Mutating a nanobody against a bacterial TIR domain protein

Our target was a toll/interleukin-1 receptor (TIR) domain-containing protein from Pseudomonadota, with this sequence: MAILLDTLSTYSTRFSKSANNYNFTLRPKKVFLCHSHRDSQYVEGFIQLLKEENIEVYVDWQDETMPEKPNRETASKIQQKIQEADYFFFLATPNSVKSRWCPWEIGYADGVKKYESIFIIPTQDKYGTYYGNEYLELYQMIDRSSKGNLCFWKPFEEYGKLLVSLKY

Our starting binder was a nanobody of 119 residues: QVKLEESGGGLVQAGRSLRLSCAASEHLDSFYPMGWFRQAPGKERESVAVIFRVGGRTSYADSVKGRFTISRDNAKKTLYLQMNSLKPEDTAVYYCAAERGPRSREISWGQGTQVTVSS

Here is the predicted structure of the unmutated complex.
């Protein structure tokens, strides 16, 4: 089942900026979240969804998108954060799939990270349009199972693995 | 319905090579990835090699890395598995698989071809 953009909007209404201070039991796995700078609401919604599903990972997303006028300093900082993260997630939305810079970030991640650490989060709008399908030919998917659980899938896997398993 | 038909299996001595073929009933660009799987008696089916549509990216099981090579020929609608330096542990039924569309996750399987590696 798809992650609906309207569902992310609903989760964002419960988002608290202090939610970045999770009570992690150990050093959390770190996620670099590739997204459009225009999607802060959907990003906040996704972080809140992870919290409500008890998925204890640290999501690194703030202040690290390429500006419209690119610069080398910002590019280098993004590259460093992608290298240092345990996982790379791409939140695929109408905005992020049209971004000139998300493909650059994904290409860099492909070059420096293992396949197993790269995930696409496809989303669906209220008209039934999916976003991110082009990347799912190359990378793993994060989506909901038929039972509604957040899972990830590798190619050829009939059943998803619970996303909570990534925290270990 | 896509049809996948494996061939090239048989009995072979350890240290020798075989090439498996998988003929598809439609163009290989119809599939998100294609792959080879195997199942030994009493074991679960396991992934051997996967080839992705874009960029020719491949993935191999650790037990076969460096010995097996997956490839495809779009003009012939055929997926290949070159198996070198065969070991008795490679004895299994080998299956061709193709996955259509990332959202559907529909997987098509061939009937399998037996590979038996003797000492």
């Amino acid at each position: 089942m798809a992650i609906l953009l309207d569902t992310l909007s609903t989760y964002s209404t419960r988002f608290s900026k202090s939610a970045n201070n999770y009570n992690f039991t150990l050093r959390p796995k770190k996620v670099f979240l590739c997204h459009s700078h225009r999607d802060s609401q959907y990003v906040e919604g996704f972080i809140q969804l992870l919290k409500e599903e008890n998925i204890e990972v640290y999501v690194d997303w703030q202040d690290e998108t390429m500006p419209e006028k690119p610069n080398r300093e910002t590019a280098s900082k993004i590259q460093q954060k992608i290298q240092e993260a345990d996982y790379f997630f791409f939140l695929a939305t109408p905005n992020s799939v049209k971004s000139r810079w998300c493909p650059w970030e994904i290409g860099y991640a492909d070059g420096v990270k293992k396949y197993e650490s790269i995930f696409i989060i496809p989303t669906q709008d209220k008209y039934g349009t999916y976003y991110g399908n082009e990347y799912l030919e190359l990378y793993q998917m994060i989506d909901r199972s038929s039972k509604g659980n957040l899972c990830f899938w590798k190619p050829f896997e009939e059943y998803g693995k619970l996303l909570v398993s990534l925290k270990y | 319905q896509v049809k996948l038909e494996e061939s090239g299996g048989g009995l072979v001595q350890a240290g020798r090579s075989l090439r498996l073929s998988c003929a598809a009933s439609e163009h290989l660009d119809s599939f998100y990835p294609m792959g080879w799987f195997r199942q030994a008696p009493g074991k679960e089916r396991e992934s051997v090699a996967v080839i992705f549509r874009v960029g020719g990216r491949t993935s191999y099981a650790d037990s076969v890395k460096g010995r097996f090579t997956i490839s495809r020929d779009n003009a012939k609608k055929t997926l290949y598995l070159q198996m070198n330096s065969l070991k008795p542990e490679d004895t299994a039924v080998y299956y061709c698989a193709a996955e259509r569309g990332p959202r559907s996750r529909e997987i098509s399987w061939g009937q399998g071809t037996q590979v038996t590696v003797s000492s």

The site on the target took in helix residues Tyr135, Glu137 and Leu138, strand residues Gln124, Tyr130, Met141, Asp143 and Trp153, and loop residues Glu134, Tyr139, Pro155, Phe156, Glu157 and Glu158. It was thus a mixture of acidic and hydrophobic side chains.

None of these nanobodies was made or tested, so every structure and every effect on binding was a computed prediction. Residues were numbered sequentially along each chain, without an antibody numbering scheme. Each mutant was built on the best design so far, called the template. At first that was the starting nanobody, which could not be placed on the target with confidence.

Mutant 1. Glu99Gln and Arg103Ala removed two charges from CDR3, the third binding loop, where the template had no assignable contacts. What the pair did to predicted binding was essentially nothing, and the template stayed. The mutant could be placed, however: Gln99 lay against target Phe156 and hydrogen-bonded to its backbone, while Ala103 grazed target Tyr130. Why these contacts brought no gain was unclear.

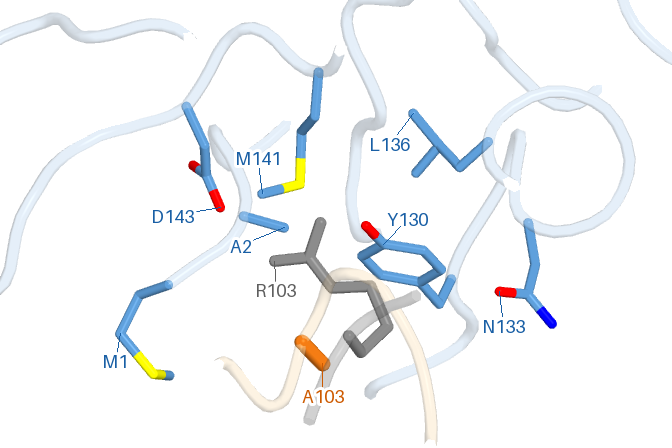
Arg103Ala is shown with the old side chain gray, the new one orange, and target residues, including Tyr130, Met141 and Asp143, blue. The close-ups each come from a single predicted structure, whose polar contacts are dashed; only those that persist from model to model count as bonds in the text.

Mutant 2. Arg105Tyr put an aromatic ring in place of a CDR3 arginine that had no known partner. The computed verdict was detrimental, and the mutation was dropped. No reliable binding position emerged, so there were no contacts to explain the loss.

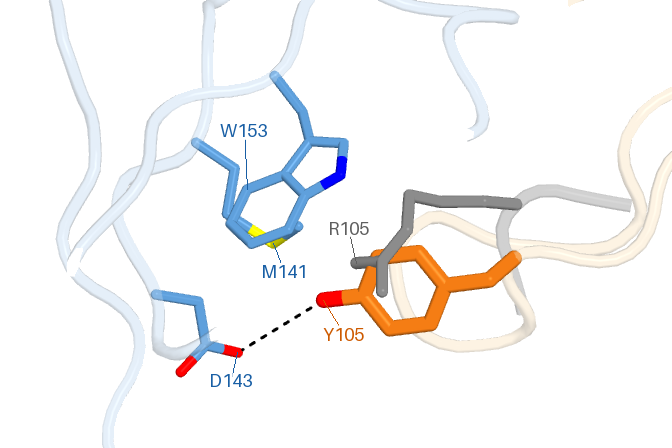
Arg105Tyr is shown with target Met141, Asp143 and Trp153.

Mutant 3. Met34Val in CDR1 came with Arg57Asn in CDR2, shortening two residues whose contacts were undefined. With these mutations made, the template was expected to remain the better binder. The mutant could not be placed reliably either, and neither change could be singled out.

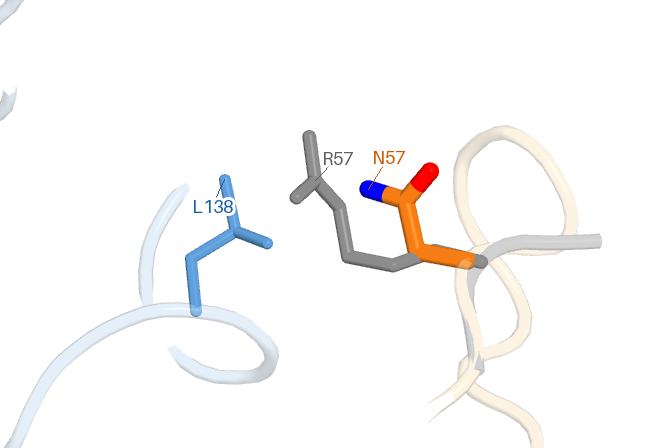
Arg57Asn is shown near target Leu138, with the old binder laid onto the new pose.

Mutant 4. Ala97Val and Arg103Trp added hydrophobic bulk to CDR3, again at positions without established contacts. Our model estimated that they diminished binding, and we kept the template. The complex remained too uncertain to suggest a reason.

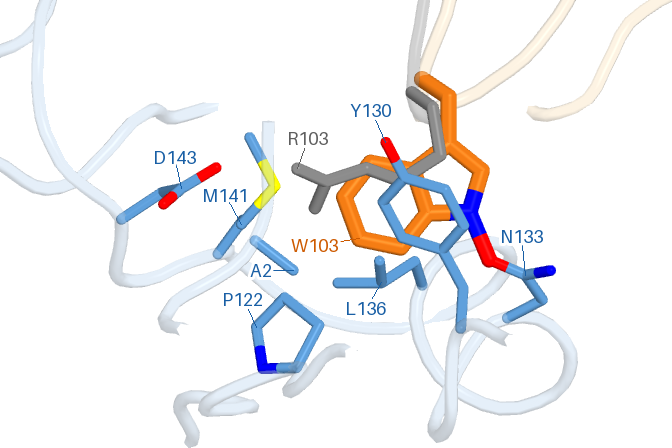
Arg103Trp is shown among target residues including Tyr130, Leu136, Met141 and Asp143.

Mutant 5. Glu99Gln, Ser104Asp and Glu106Tyr redistributed the charge of CDR3, replacing three residues with no defined partners in the template. What they did to predicted binding was improve it greatly, and this mutant became the template. Gln99 again rested on target Phe156 and hydrogen-bonded to its backbone, whereas Asp104 and Tyr106 made no consistent contact. A neutral amide plausibly suited this acidic site better than a carboxylate. But Glu99Gln had also been in mutant 1, with no net gain, so the credit belonged to the three together.

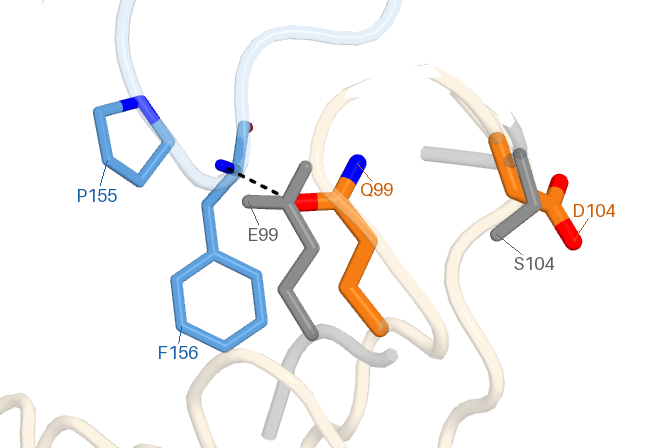
Glu99Gln and Ser104Asp are shown with target Pro155 and Phe156.

Mutant 6. Tyr32Arg changed a CDR1 tyrosine that hydrogen-bonded to the backbone of target Leu136 and lay against target Glu137 and Pro155. The predicted verdict was detrimental, so the tyrosine stayed. Arg32 touched target Glu137 and formed a salt bridge with it, but made neither of the other contacts. The charge pair apparently did not repay what was lost.

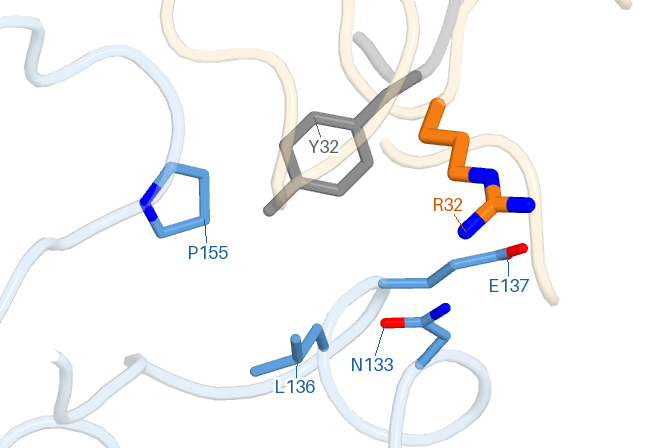
Tyr32Arg is shown with target Asn133, Leu136, Glu137 and Pro155.

Mutant 7. Tyr32Leu put a purely hydrophobic side chain where that same tyrosine met target Leu136, Glu137 and Pro155. With this change made, the template was still predicted to be the better binder. Leu32 kept only the contact with target Glu137, although binder Arg57 gained a salt bridge to target Asp110. The leucine side chain had no way to form the hydrogen bond, which probably contributed to the loss.

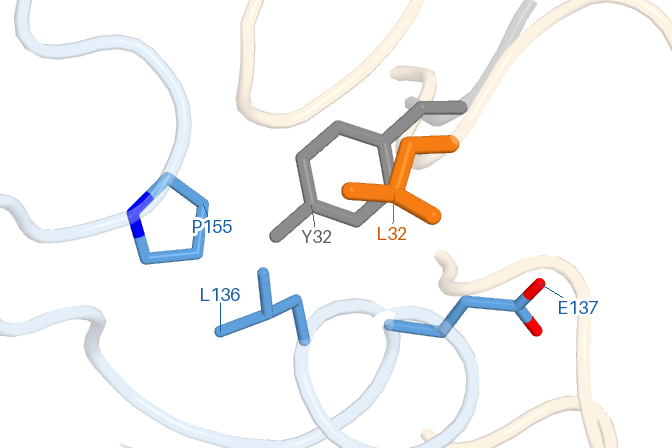
Tyr32Leu is shown with target Leu136, Glu137 and Pro155.

Mutant 8. Gly35Val added a branched side chain at the end of CDR1, where glycine just brushed target Phe156. Our model estimated that it sharply diminished binding, and it was discarded. The nanobody no longer had a dependable position on the target. The likely reading was that glycine left room for the target's phenyl ring and valine filled it.

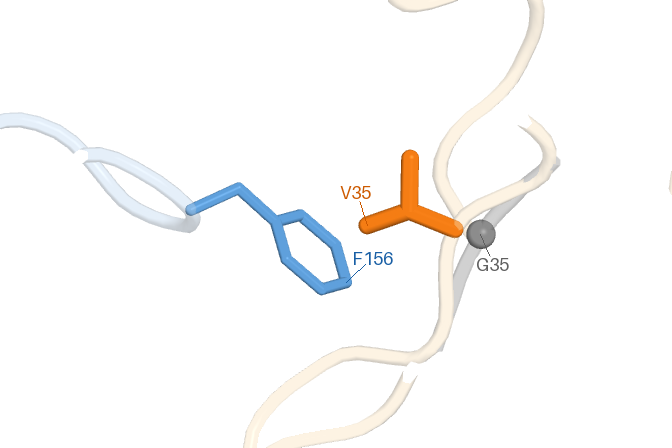
Gly35Val is shown beside target Phe156, with the mutant laid onto the template's pose.

Mutant 9. Pro33Val in CDR1 came with Arg57Val in CDR2. The proline had rested on target Phe156, and the arginine had only skimmed target Glu137 and Leu138. What the pair did to modelled binding was improve it, and both mutations entered the template. Val33 contacted target Pro155 as well as Phe156, while Val57 and binder Phe52 settled against target Leu138. Binder Val54 moved from target Glu137 to Glu134, and binder Pro102 from target Leu136 to Glu137. Better coverage of hydrophobic surface probably explained the gain, though neither valine was tried alone.

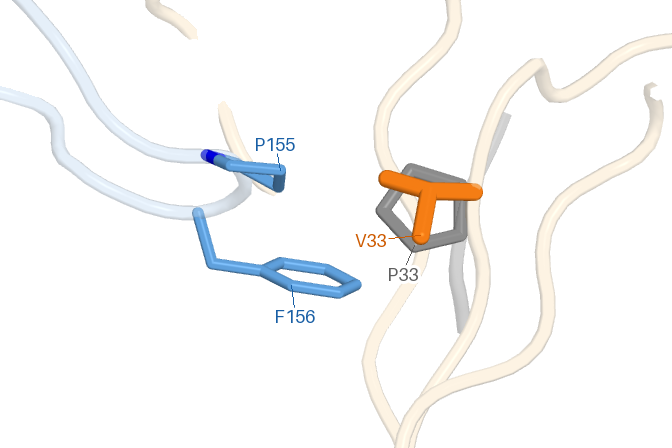
Pro33Val is shown with target Pro155 and Phe156.

Mutant 10. Ala97Tyr placed a large ring at the base of CDR3, where the alanine had touched target Phe156. The computed verdict was strongly detrimental, and alanine was retained. No trustworthy complex was found, perhaps because the tyrosine occupied space that the target's own ring needed.

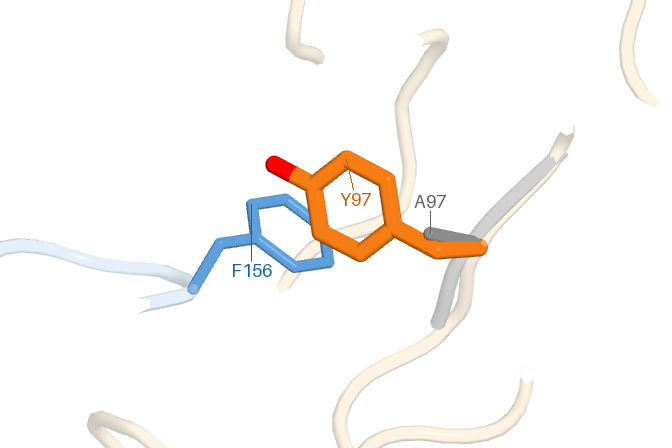
Ala97Tyr is shown beside target Phe156, with the mutant laid onto the template's pose.

Mutant 11. Val33Ala, Val57Arg and Arg103Gly altered all three loops. Val33 had contacted target Pro155 and Phe156, and Val57 target Leu138. Arg103 had lain against target Met1, Ala2 and Tyr130, with a salt bridge to target Asp143. With all three made, the template was expected to be the better binder by far. The mutant could not be placed with confidence. Lost hydrophobic contact and a more flexible CDR3 were both plausible causes, but they could not be separated.

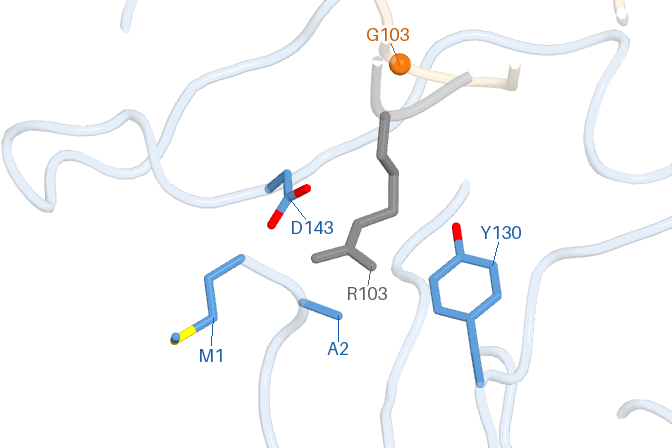
Arg103Gly is shown on the template's pose with target Met1, Ala2, Tyr130 and Asp143.

Mutant 12. Tyr32His put a smaller ring into CDR1. In this template the tyrosine simply leaned on target Glu137, without its earlier hydrogen bond. Our model estimated that the mutation diminished binding, so it was not kept. His32 scarcely reached target Glu137, which suggested that it was too short to maintain the contact.

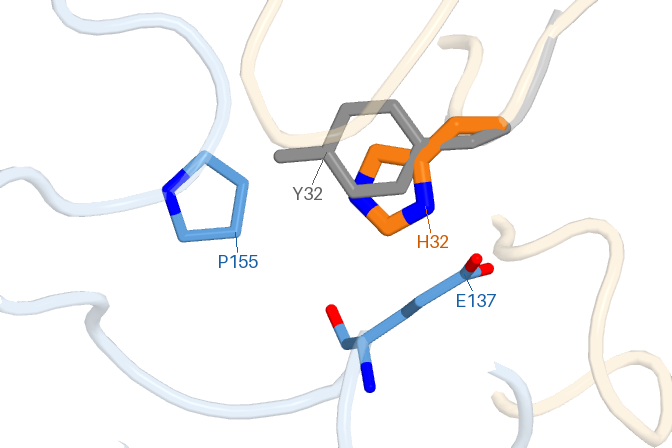
Tyr32His is shown with target Glu137 and Pro155.

Mutant 13. Val50Glu in CDR2 was paired with Arg105Lys in CDR3. The valine had touched target Phe156, and the arginine had formed a salt bridge with target Asp143 while lying against target Trp153. What the pair did to predicted binding was reduce it severely, and the template stood. No reliable complex remained. Burying a carboxylate beside a phenyl ring was probably costly, and lysine lacked arginine's flat guanidinium group, but either change might have been responsible.

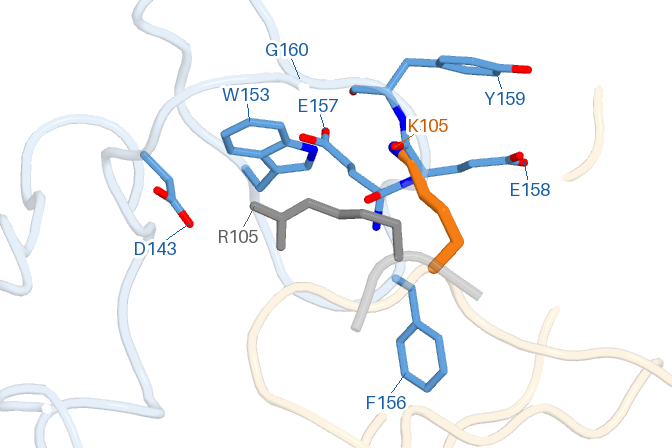
Arg105Lys is shown on the template's pose among target residues including Asp143, Trp153 and Glu158.

Mutant 14. Val33Ala and Arg103Ala trimmed the valine that met target Pro155 and Phe156 and the arginine that met target Met1, Ala2, Tyr130 and Asp143. The modelled verdict was heavily detrimental, and neither was kept. Ala33 held on to target Phe156 but lost Pro155. Ala103 only grazed target Met1 and Tyr130, while binder Val54 picked up target Glu137. The interface seemed to have been thinned in two places, with the share of each unknown.

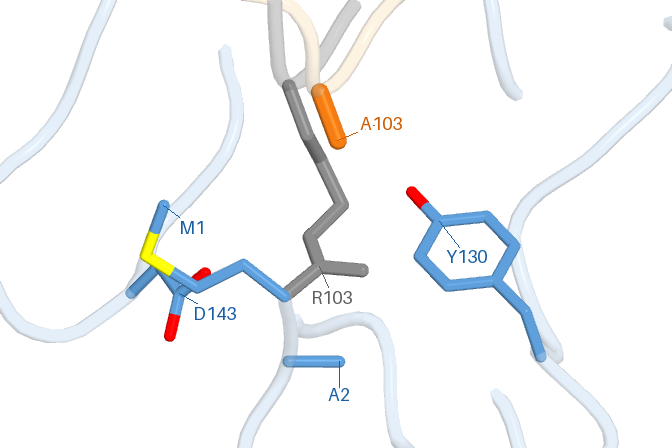
Arg103Ala is shown with target Met1, Ala2, Tyr130 and Asp143.

Mutant 15. Val50Arg and Phe52His made CDR2 more polar, where the valine had contacted target Phe156 and the phenylalanine target Leu138 and Pro155. With both in place, the template was predicted to remain much the better binder. The mutant had no credible position on the target. Both charges had now been tried at position 50, always alongside another mutation, and both results were consistent with this patch needing nonpolar partners.

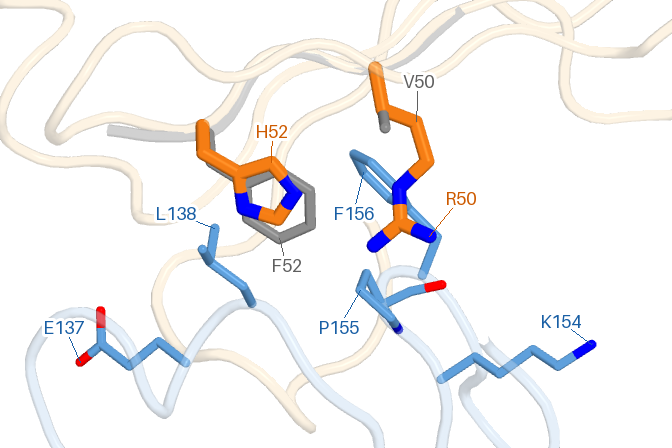
Phe52His and Val50Arg are shown on the template's pose with target residues including Leu138, Pro155 and Phe156.

Mutant 16. Tyr32Ala, Gly35Asp and Arg105Met changed the tyrosine on target Glu137, the glycine bordering target Phe156, and the arginine on target Asp143 and Trp153. Our model estimated that they greatly diminished binding, and the template was unchanged. No convincing complex was obtained. Aspartate may have crowded the target's ring, as valine seemed to in mutant 8, but the other two mutations also removed groups that had made contacts.

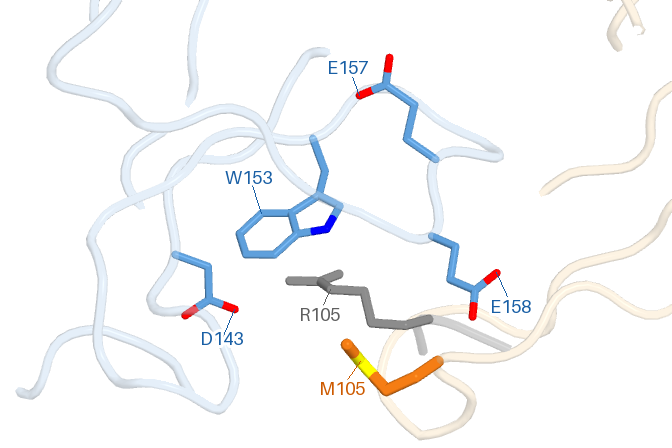
Arg105Met is shown on the template's pose with target Asp143, Trp153, Glu157 and Glu158.

Mutant 17. Arg103Tyr replaced the CDR3 arginine that touched target Met1, Ala2 and Tyr130 and paired with target Asp143. What it did to predicted binding was essentially nothing, so the arginine stayed. Tyr103 kept only the contact with target Tyr130, and binder Val54 gained one with target Glu137. The salt bridge from this position therefore looked dispensable, at least when a sizeable side chain still covered the target's tyrosine.

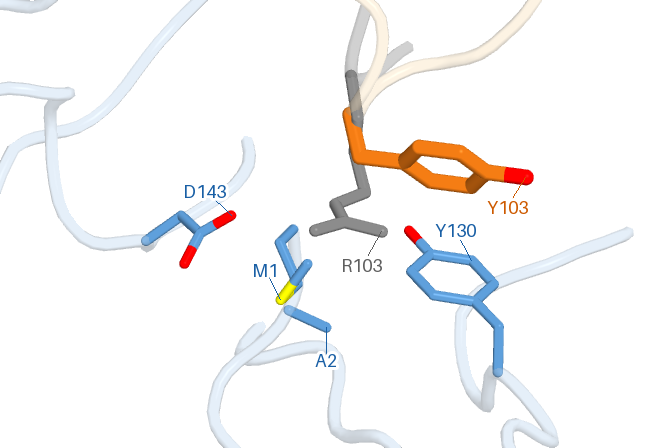
Arg103Tyr is shown with target Met1, Ala2, Tyr130 and Asp143.

Mutant 18. Tyr32Arg was made on the current template, where the CDR1 tyrosine contacted only target Glu137. The computed verdict was beneficial, and the mutant became the template. Arg32 hydrogen-bonded to the backbone of target Glu137 and Tyr139 and lay against target Glu137 and Pro155. Elsewhere, binder Gln99 gained a hydrogen bond to the backbone of target Glu157, the backbone of binder Ile107 gained one to target Glu158, and binder Val54 reached target Glu137. Binder Pro102 left that glutamate, and binder Arg103 lost target Ala2 and its salt bridge to target Asp143. Why did this differ from mutant 6? There, arginine had cost a backbone hydrogen bond, whereas here it supplied such bonds where the tyrosine made none. The valines at 33 and 57 had probably shifted the fit enough to allow that.

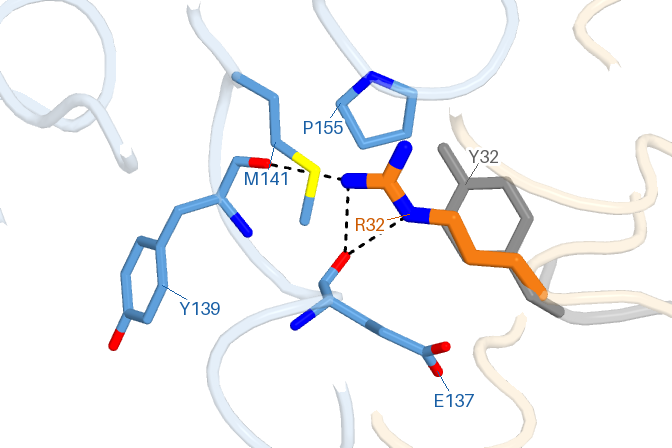
Tyr32Arg is shown with target Glu137, Tyr139, Met141 and Pro155.

That mutant was the best design overall. It carried Tyr32Arg, Pro33Val, Arg57Val, Glu99Gln, Ser104Asp and Glu106Tyr, had a confidently modelled interface, and was predicted to bind far better than the starting nanobody.

Its sequence was: QVKLEESGGGLVQAGRSLRLSCAASEHLDSFRVMGWFRQAPGKERESVAVIFRVGGVTSYADSVKGRFTISRDNAKKTLYLQMNSLKPEDTAVYYCAAQRGPRDRYISWGQGTQVTVSS

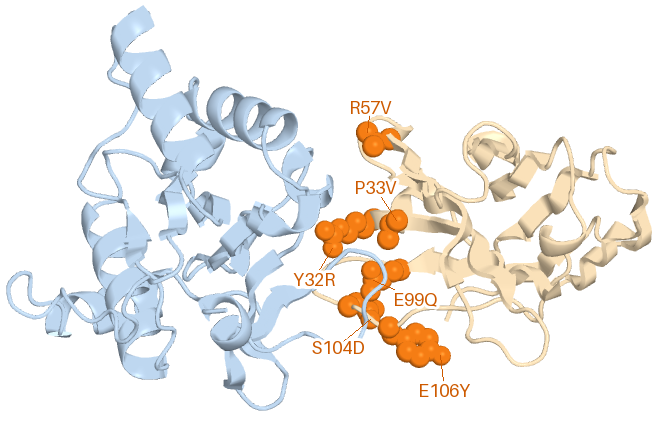
The whole final complex is shown with the target pale blue, the binder pale orange, and the side chains that differ from the start as orange spheres.

So what did this target want from a binder? Above all, the predictions favored a nonpolar pocket for target Phe156, lined by binder Val33, framework Phe37, Val50, Ala97 and Ile107, with Gly35 apparently leaving room. Binder Gln99 lay against the same residue and hydrogen-bonded to the target's backbone. Next door, they favored hydrophobic side chains, binder Phe52 and Val57, over target Leu138.

Around that core, they favored long side chains with specific partners. Binder Arg32 reached the target's backbone, though it helped only once the two valines were present. Position 103 accepted arginine or tyrosine against target Tyr130. Binder Arg105 met target Asp143 and Trp153, and every mutant that replaced it was predicted to bind less well. Binder Arg53 paired with target Glu137, but was never varied.

The predictions argued against bulk at binder positions 35 and 97, and against leucine or histidine at 32. Less certainly, because those mutations came in combinations, they argued against charge at 50, a polar ring at 52, and very small residues at 33 and 103. Acidic as the site was, an extra salt bridge did not ensure a gain, and the favored designs combined close hydrophobic contact with hydrogen bonds to the target's backbone.